# Reading a minibinder's interface with a DUF365 protein

The surface this minibinder covers on its target, a DUF365 domain-containing protein from Methanosarcinales, spans several strands, neighboring loops and a C-terminal helix. Hydrophobic side chains lie across it, with charged ones around the rim.

Target sequence: MDEIVSIIFPLPKEAIDFMFSNNRDVYIKYTSREPKKKSRIRIKKNITLFIYQSGGGKSIVGEATIKKIDFLDMNTILNTYHGRLMISDDEFRRYAKGRENKKALVLELTGLKRYKKEIQISKPVTMAGIFLTTEKMREVIGDV

Starting binder: MSALGRALVDFKKALLSLIAEGKATKEEVRKAYERAAKSLNPKERRELYEVYRKVMRRRFGVDD

Predicted starting complex, target first:
């Protein structure tokens, strides 16, 4: 019942454009909760990420499959994923400012696909994102 | 992931792609449902069918 089967995570338009134009396949997100252990990460590999365009449009713009999941600090992310992040290294450093010792959620992606036309949805997605169970998938699909 | 959970994700992905390409006709949406339902048992197929019916009503105004 509580298994997460897909997620919807936000990005601003500039980051979406950068990500797809440069084939950047690593998504980074600071969350309000860090799991105490890697085994407590609720997101499993091989689930679908839907990419939501933040900034008022209420739209889904693309999708990917999650290949690998981790929680890593800023320096480890920069060392491991140089040139693969969905934003520039400089922009990531600005995002991480004040959080340098905090771990961020790191998603390695495959099958990254930008939809030809963005798709309006009925509910906004906050910066926390949406974690979709089977039950919630029924609602989200039905509202498209 | 459960078989039903996987089928729901597959149907939604197919539907979103059809909508994004301007190809979400009644026939193409039905085909997407049939593909996603292919390996479901009868109970799971009925559950996915209810989601498909909601899409058909919402987008096309039909009860199919």
């Amino acid at each position: 019942m509580d298994e997460i089967v897909s997620i919807i995570f936000p990005l601003p338009k500039e980051a979406i454009d950068f990500m797809f134009s440069n084939n950047r396949d690593v998504y980074i997100k600071y969350t309000s909760r860090e799991p105490k252990k890697k085994s407590r990460i609720r997101i499993k590999k091989n689930i679908t990420l839907f990419i939501y365009q933040s900034g008022g449009g209420k739209s889904i713009v693309g999708e990917a499959t999650i290949k690998k999941i981790d929680f890593l600090d800023m320096n480890t992310i920069l060392n491991t994923y140089h040139g693969r992040l969905m934003i520039s290294d400089d922009e990531f450093r600005r995002y991480a400012k004040g959080r340098e010792n905090k771990k961020a959620l790191v998603l390695e992606l495959t099958g990254l696909k930008r939809y030809k036309k963005e798709i309006q949805i009925s509910k906004p997605v906050t910066m926390a994102g949406i974690f979709l169970t089977t039950e919630k998938m029924r609602e989200v699909i039905g509202d498209v | 992931m459960s078989a039903l959970g996987r089928a729901l994700v597959d149907f939604k992905k197919a539907l979103l792609s059809l909508i994004a390409e301007g190809k979400a006709t009644k026939e193409e949406v039905r085909k997407a449902y049939e593909r996603a339902a292919k390996s479901l048992n009868p109970k799971e197929r009925r559950e996915l069918y209810e989601v498909y019916r909601k899409v058909m009503r919402r987008r096309f105004g039909v009860d199919d």

The binder has 64 residues and three helices. Helix 1 runs across the target from V5 past F50 to Y115 and I119, while helix 3 lies beside target R138, I141 and D143. All structures here are models, so every effect on binding is a prediction rather than a measurement.

Each trial mutates the template, the best binder so far, which is initially the starting sequence.

## Helix 3 and the target's terminal helix

Problem 1. What does V55→K, in binder helix 3, do to the complex?

Solution. It is predicted to destabilize the complex greatly. V55 only grazes target I141, yet with lysine the model finds no reliable binding arrangement. A long, charged side chain may be hard to accommodate beside that hydrophobic residue.

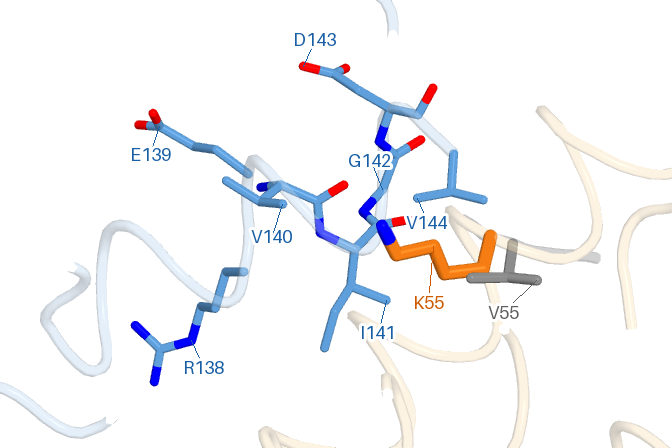
V55→K is overlaid on the template's pose near target R138, I141 and D143, with the old side chain gray, the new one orange and target residues blue. In every panel, a dashed line is a polar contact in that particular model; only those that persist from model to model count as bonds in the text.

## Along helix 1

Problem 2. How does I19→V/A20→K, at the far end of helix 1, fare?

Solution. It comes out far behind in the prediction. In the template, both residues rest against target I119, and A20 also meets target Y115. The variant cannot be placed with confidence. Valine shortens a hydrophobic side chain while lysine adds bulk and charge near target K116 and K117, and either could be responsible.

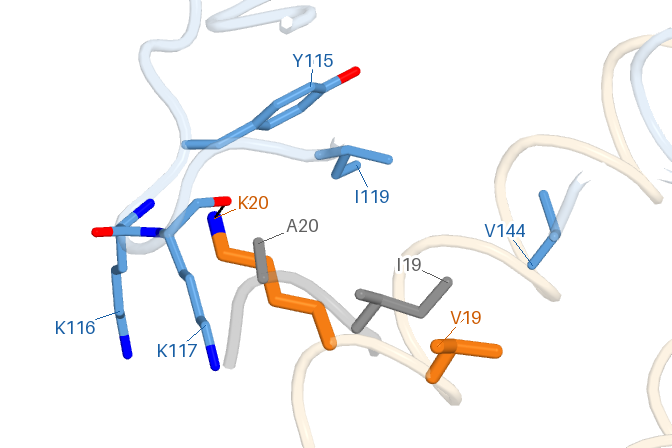
I19→V/A20→K is shown with target Y115, K116, K117 and I119.

Problem 3. What follows from enlarging a side chain with L16→F?

Solution. Computed binding goes down sharply. L16 nestles among target F50, Y115, I119 and V144, and phenylalanine trades Y115 for I60. Binder K12 gains a hydrogen bond to target S6, and the A20 backbone bonds to target K116 and K117. At the other end, however, binder M1 loses its hydrogen bond to target E3 and its contact with I47, and binder L4 leaves target T134. The rigid ring may change how the whole helix sits.

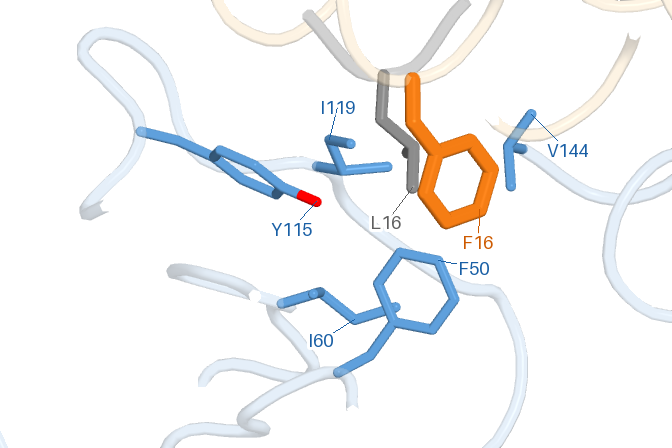
L16→F is shown among target F50, I60, Y115, I119 and V144.

Problem 4. Is L4→V/V9→I, early in helix 1, a stronger or weaker binder?

Solution. It is expected to be much weaker. L4 originally touches target T134 and V9 touches target V5, but the variant has no dependable pose. Both mutations preserve hydrophobicity, which suggests that shape matters at one or both positions.

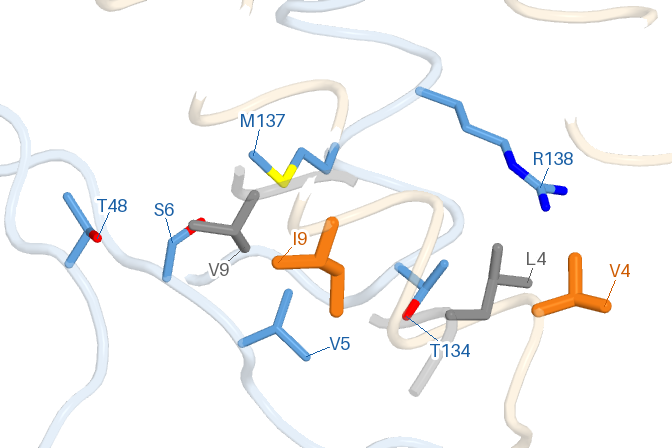
L4→V/V9→I is shown near target V5, T48, T134 and M137.

Problem 5. Where does G5→M/L8→E leave the design?

Solution. The prediction puts it far behind. Binder G5 only skims target V5 and T134, whereas L8 lies against target T134, R138 and I141. After mutation, the binder's placement is uncertain. Methionine may crowd the space at glycine, or glutamate may suit I141 poorly despite the nearby positive charge of R138.

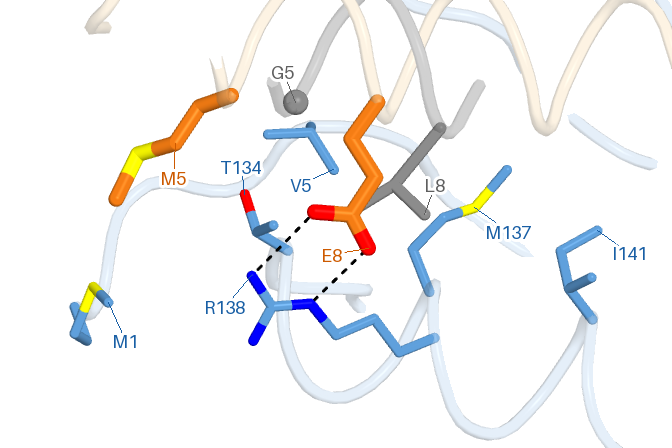
G5→M/L8→E is shown with target V5, T134, M137, R138 and I141.

Problem 6. What happens with A20→L alone?

Solution. Computed binding falls steeply. Alanine's methyl group fits against target Y115 and I119, while the leucine variant yields no trustworthy pose. Since leucine is also nonpolar, the likely difficulty is limited room. The starting sequence is still the template.

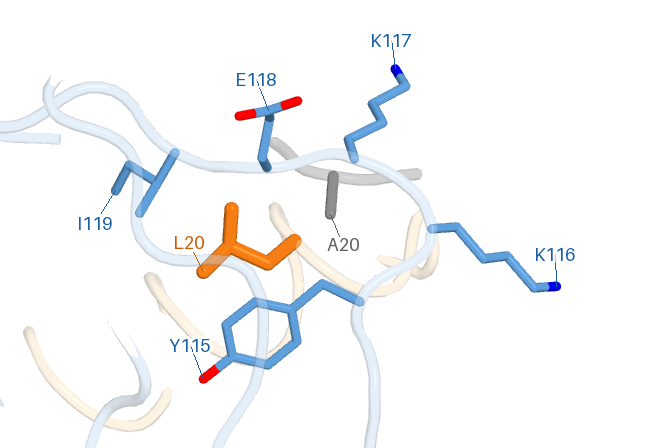
A20→L is shown beside target Y115, K116, K117 and I119.

## Helices 2 and 3, away from the target

Problem 7. How does Y33→F/Y49→R, in helices 2 and 3 respectively, affect the complex?

Solution. The pair is predicted to stabilize it, and both mutations enter the template. Neither position contacts the target consistently before or after, so the contacts do not explain the gain. Removing a hydroxyl and replacing a ring with a charged chain might affect the binder's own fold, but neither change can be credited separately.

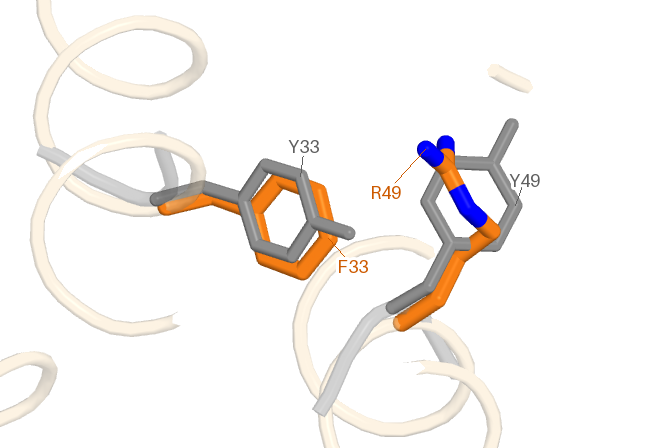
Y33→F/Y49→R is shown with no target residue close enough to draw.

## Helix 1 across the strands and loops

Problem 8. How does V9→L/A20→D compare with this template?

Solution. It is expected to be a far weaker binder. Position 9 moves from target V5 to T48, F50 and M137. Aspartate at 20 keeps target Y115 and gains K116, including a hydrogen bond to its backbone, but loses I119. Binder L16 exchanges target Y115 for I60, and binder S17 loses its hydrogen bond to target K113. The new contacts apparently fail to repay the disturbance, whichever mutation causes it.

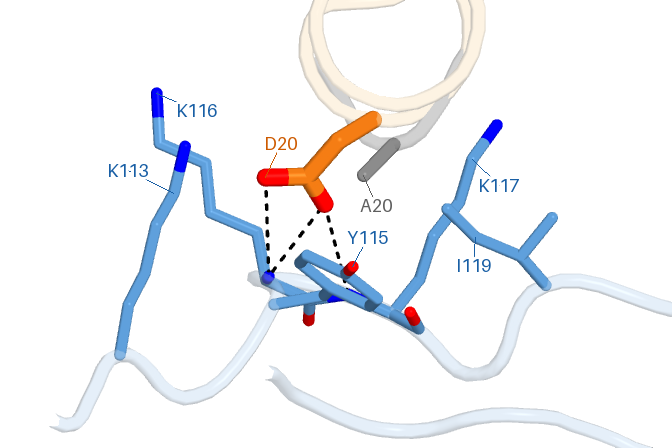
A20→D is shown with target K113, Y115, K116, K117 and I119.

Problem 9. What is the effect of trimming side chains with F11→L/A20→G?

Solution. The complex is predicted to be strongly destabilized. F11 reaches target I141, but leucine has no lasting contact with the target. Glycine forms backbone hydrogen bonds with target K116 and K117 while giving up alanine's packing against Y115 and I119. Binder L15 also loses target V144. Reduced hydrophobic contact is a plausible cause, as is glycine's low helix propensity.

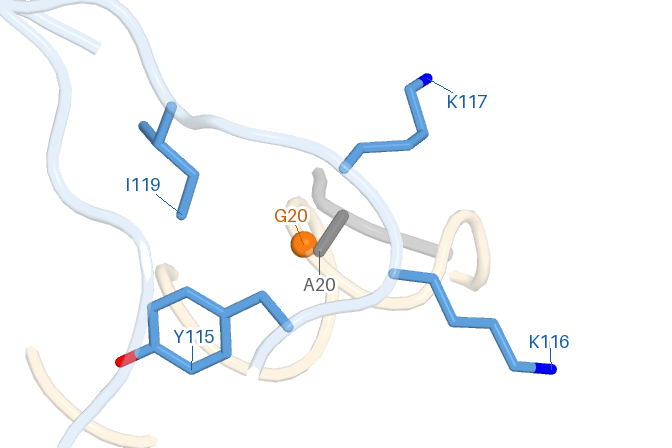
A20→G is shown near target Y115, K116, K117 and I119.

Problem 10. Which way does V9→S/K13→Y move computed binding?

Solution. It goes down by a wide margin, and no convincing pose emerges. V9 supplies a nonpolar contact with target V5, while K13 lies along target F50 and forms a salt bridge with E63. Serine is small and polar, and tyrosine has no positive charge, so either mutation could remove something useful.

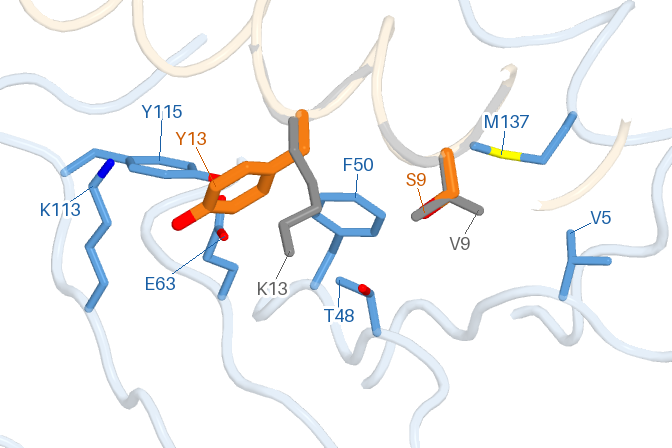
V9→S/K13→Y is overlaid on the template's pose near target V5, T48, F50 and E63.

## The middle of the interface and its borders

Problem 11. What does K12→F, midway along helix 1, do?

Solution. It comes out ahead in the prediction and joins the template. Lysine lies against target F50, M137 and I141. Phenylalanine keeps these partners and adds target I60, V140 and V144. An aromatic ring probably fills this hydrophobic pocket better, without the cost of burying a charge. Nearby, binder L16 trades target V144 for I60 and binder V55 settles against target I141, although binder L4 loses target T134.

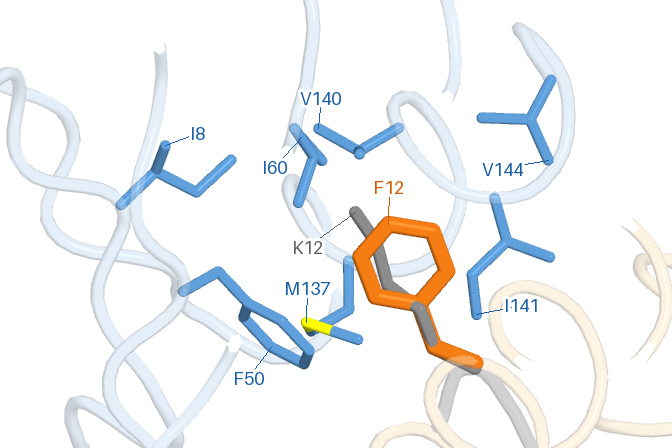
K12→F is shown among target F50, I60, M137, V140, I141 and V144.

Problem 12. What about the same substitution next door, K13→F?

Solution. This one is expected to bind much more weakly, and the model cannot settle on a pose. K13 offers its carbon chain to target F50 and its charged tip to target E63. Phenylalanine cannot form that salt bridge, a plausible reason why neighboring lysines respond so differently.

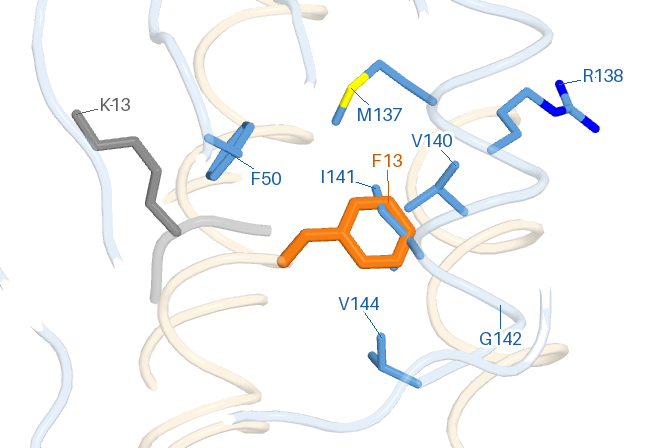
K13→F is overlaid on the template's pose with target F50, M137, I141 and V144.

Problem 13. How does the complex respond to I19→F?

Solution. The prediction is a large destabilization. I19 now sits against target I119 and V144, but phenylalanine makes no persistent target contact and the binder shifts. Binder F12 loses target I60, and binder L15 loses target V144. The site seems to suit isoleucine's particular shape.

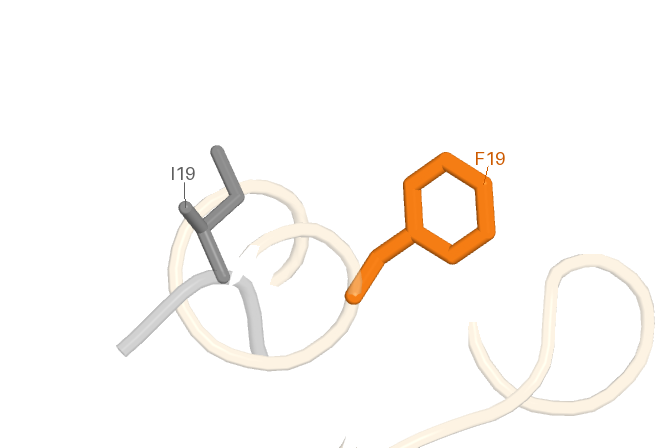
I19→F is shown with the template laid onto the variant's pose and no target residue close enough to draw.

Problem 14. Does V9→L/F12→M come out ahead or behind?

Solution. It falls behind in the prediction. Leucine at 9 keeps target M137 and again swaps V5 for T48 and F50. Methionine retains target F50, M137, V140 and I141 but lacks the ring's contacts with I60 and V144. Binder L16 regains target V144 and binder S2 hydrogen-bonds to target E3, while the bond from binder S17 to target K113 disappears, as in the other V9→L variant. Poorer pocket filling or a nudge from leucine could explain the decline.

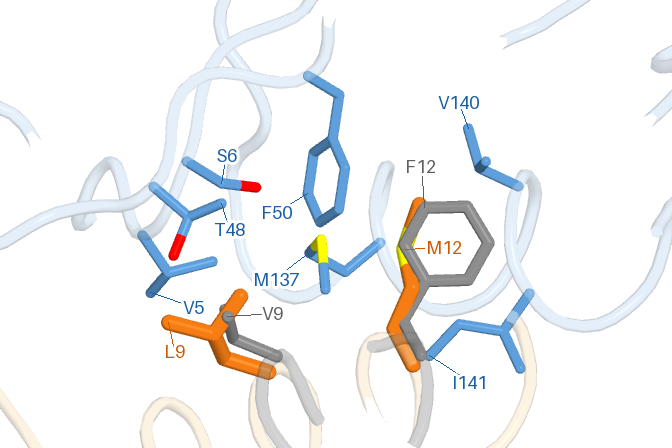
V9→L/F12→M is shown with target V5, T48, F50, M137, V140 and I141.

Problem 15. What results from placing leucines with K13→L/I19→L?

Solution. Computed binding drops heavily, with no well-defined pose. K13 can no longer pair with target E63, and position 19 presents different branching to target I119 and V144. The effects cannot be separated, but every K13 replacement tried removes the charge and belongs to a variant that fares much worse.

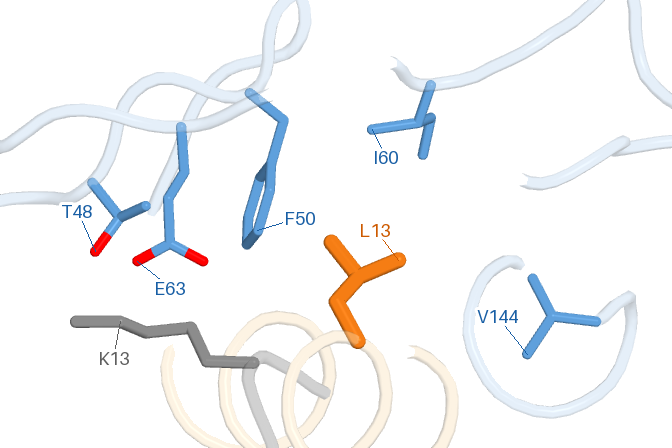
K13→L is overlaid on the template's pose near target T48, F50 and E63.

## The N-terminus and the flanking helices

Problem 16. What does M1→Y do in the binder's opening loop?

Solution. It is expected to make a weaker binder. Tyrosine touches target E3, V5 and I47 just as methionine does, but the backbone hydrogen bond to E3 is gone. Methionine's flexibility may allow packing and hydrogen bonding together.

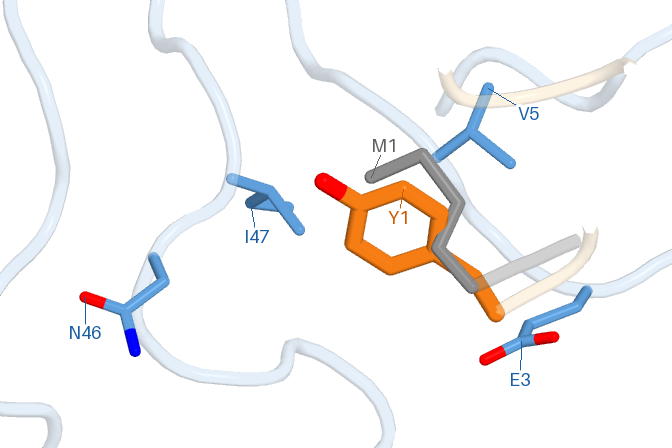
M1→Y is shown beside target E3, V5, N46 and I47.

Problem 17. How does L16→F/E50→D, spanning helices 1 and 3, fare?

Solution. It is predicted to destabilize the complex severely. L16 contacts target F50, I60, Y115 and I119, while binder E50 only brushes target R138. Neither replacement maintains a target contact. The pose changes, binder L8 loses target R138 and I141, and binder F11 loses I141 too. The earlier result for L16→F makes the ring a likely contributor, though the shorter aspartate may also matter.

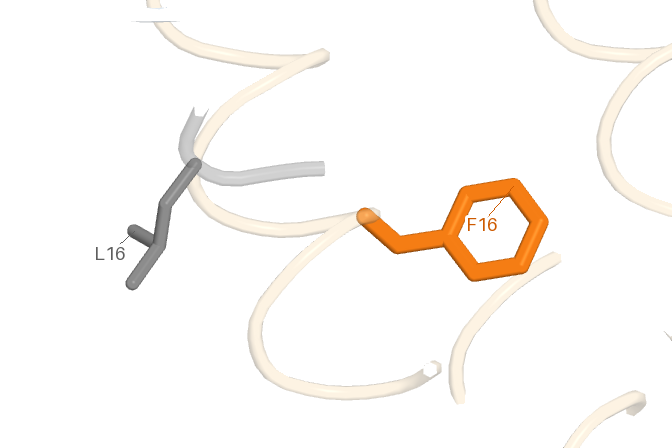
L16→F is shown with the template laid onto the variant's pose and no target residue close enough to draw.

## What the target wants from a binder

The best design is the one from trial 11, carrying K12→F/Y33→F/Y49→R. It comes out far ahead of the start in the prediction, with a confidently modeled interface.

Final binder: MSALGRALVDFFKALLSLIAEGKATKEEVRKAFERAAKSLNPKERRELREVYRKVMRRRFGVDD

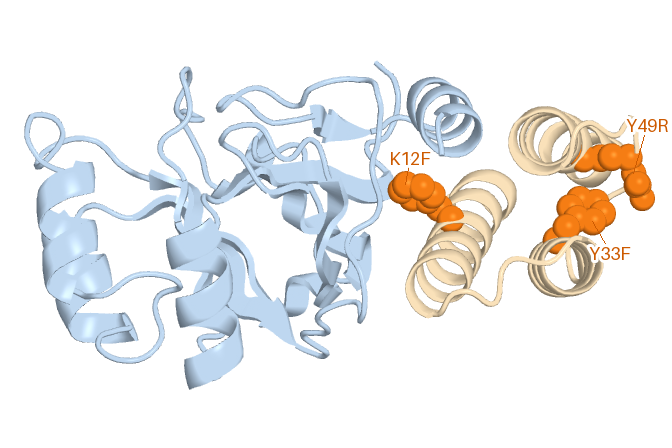
The final complex is shown with the target pale blue, the binder pale orange and side chains that differ from the start as orange spheres.

The predictions favor a hydrophobic face on binder helix 1, centered on phenylalanine at 12 in the pocket formed by target F50, I60, M137, V140, I141 and V144. Around it, they favor keeping L8 and F11 against target I141, V9 against target V5 and M137, and L16 against target F50, I60, Y115 and I119. Isoleucine at 19 and a small alanine at 20 complete the fit along the target's loop.

At the rim, the favored design pairs binder K13 with target E63 and keeps flexible M1 beside target E3. Binder helix 3 sets V51 and V55 against target I141. Salt bridges from binder E47 to target R138 and from binder R58 to target D143 are also present, though no trial mutates those residues. F33 and R49 are favored as a pair, without direct target contact.

The predictions argue against aromatic rings at binder positions 1, 16 and 19, extra bulk at 20, lysine at 55 and loss of the positive charge at 13. Added hydrophobic bulk is favored at the central pocket, while the surrounding positions appear to prefer the shapes and charges they already have.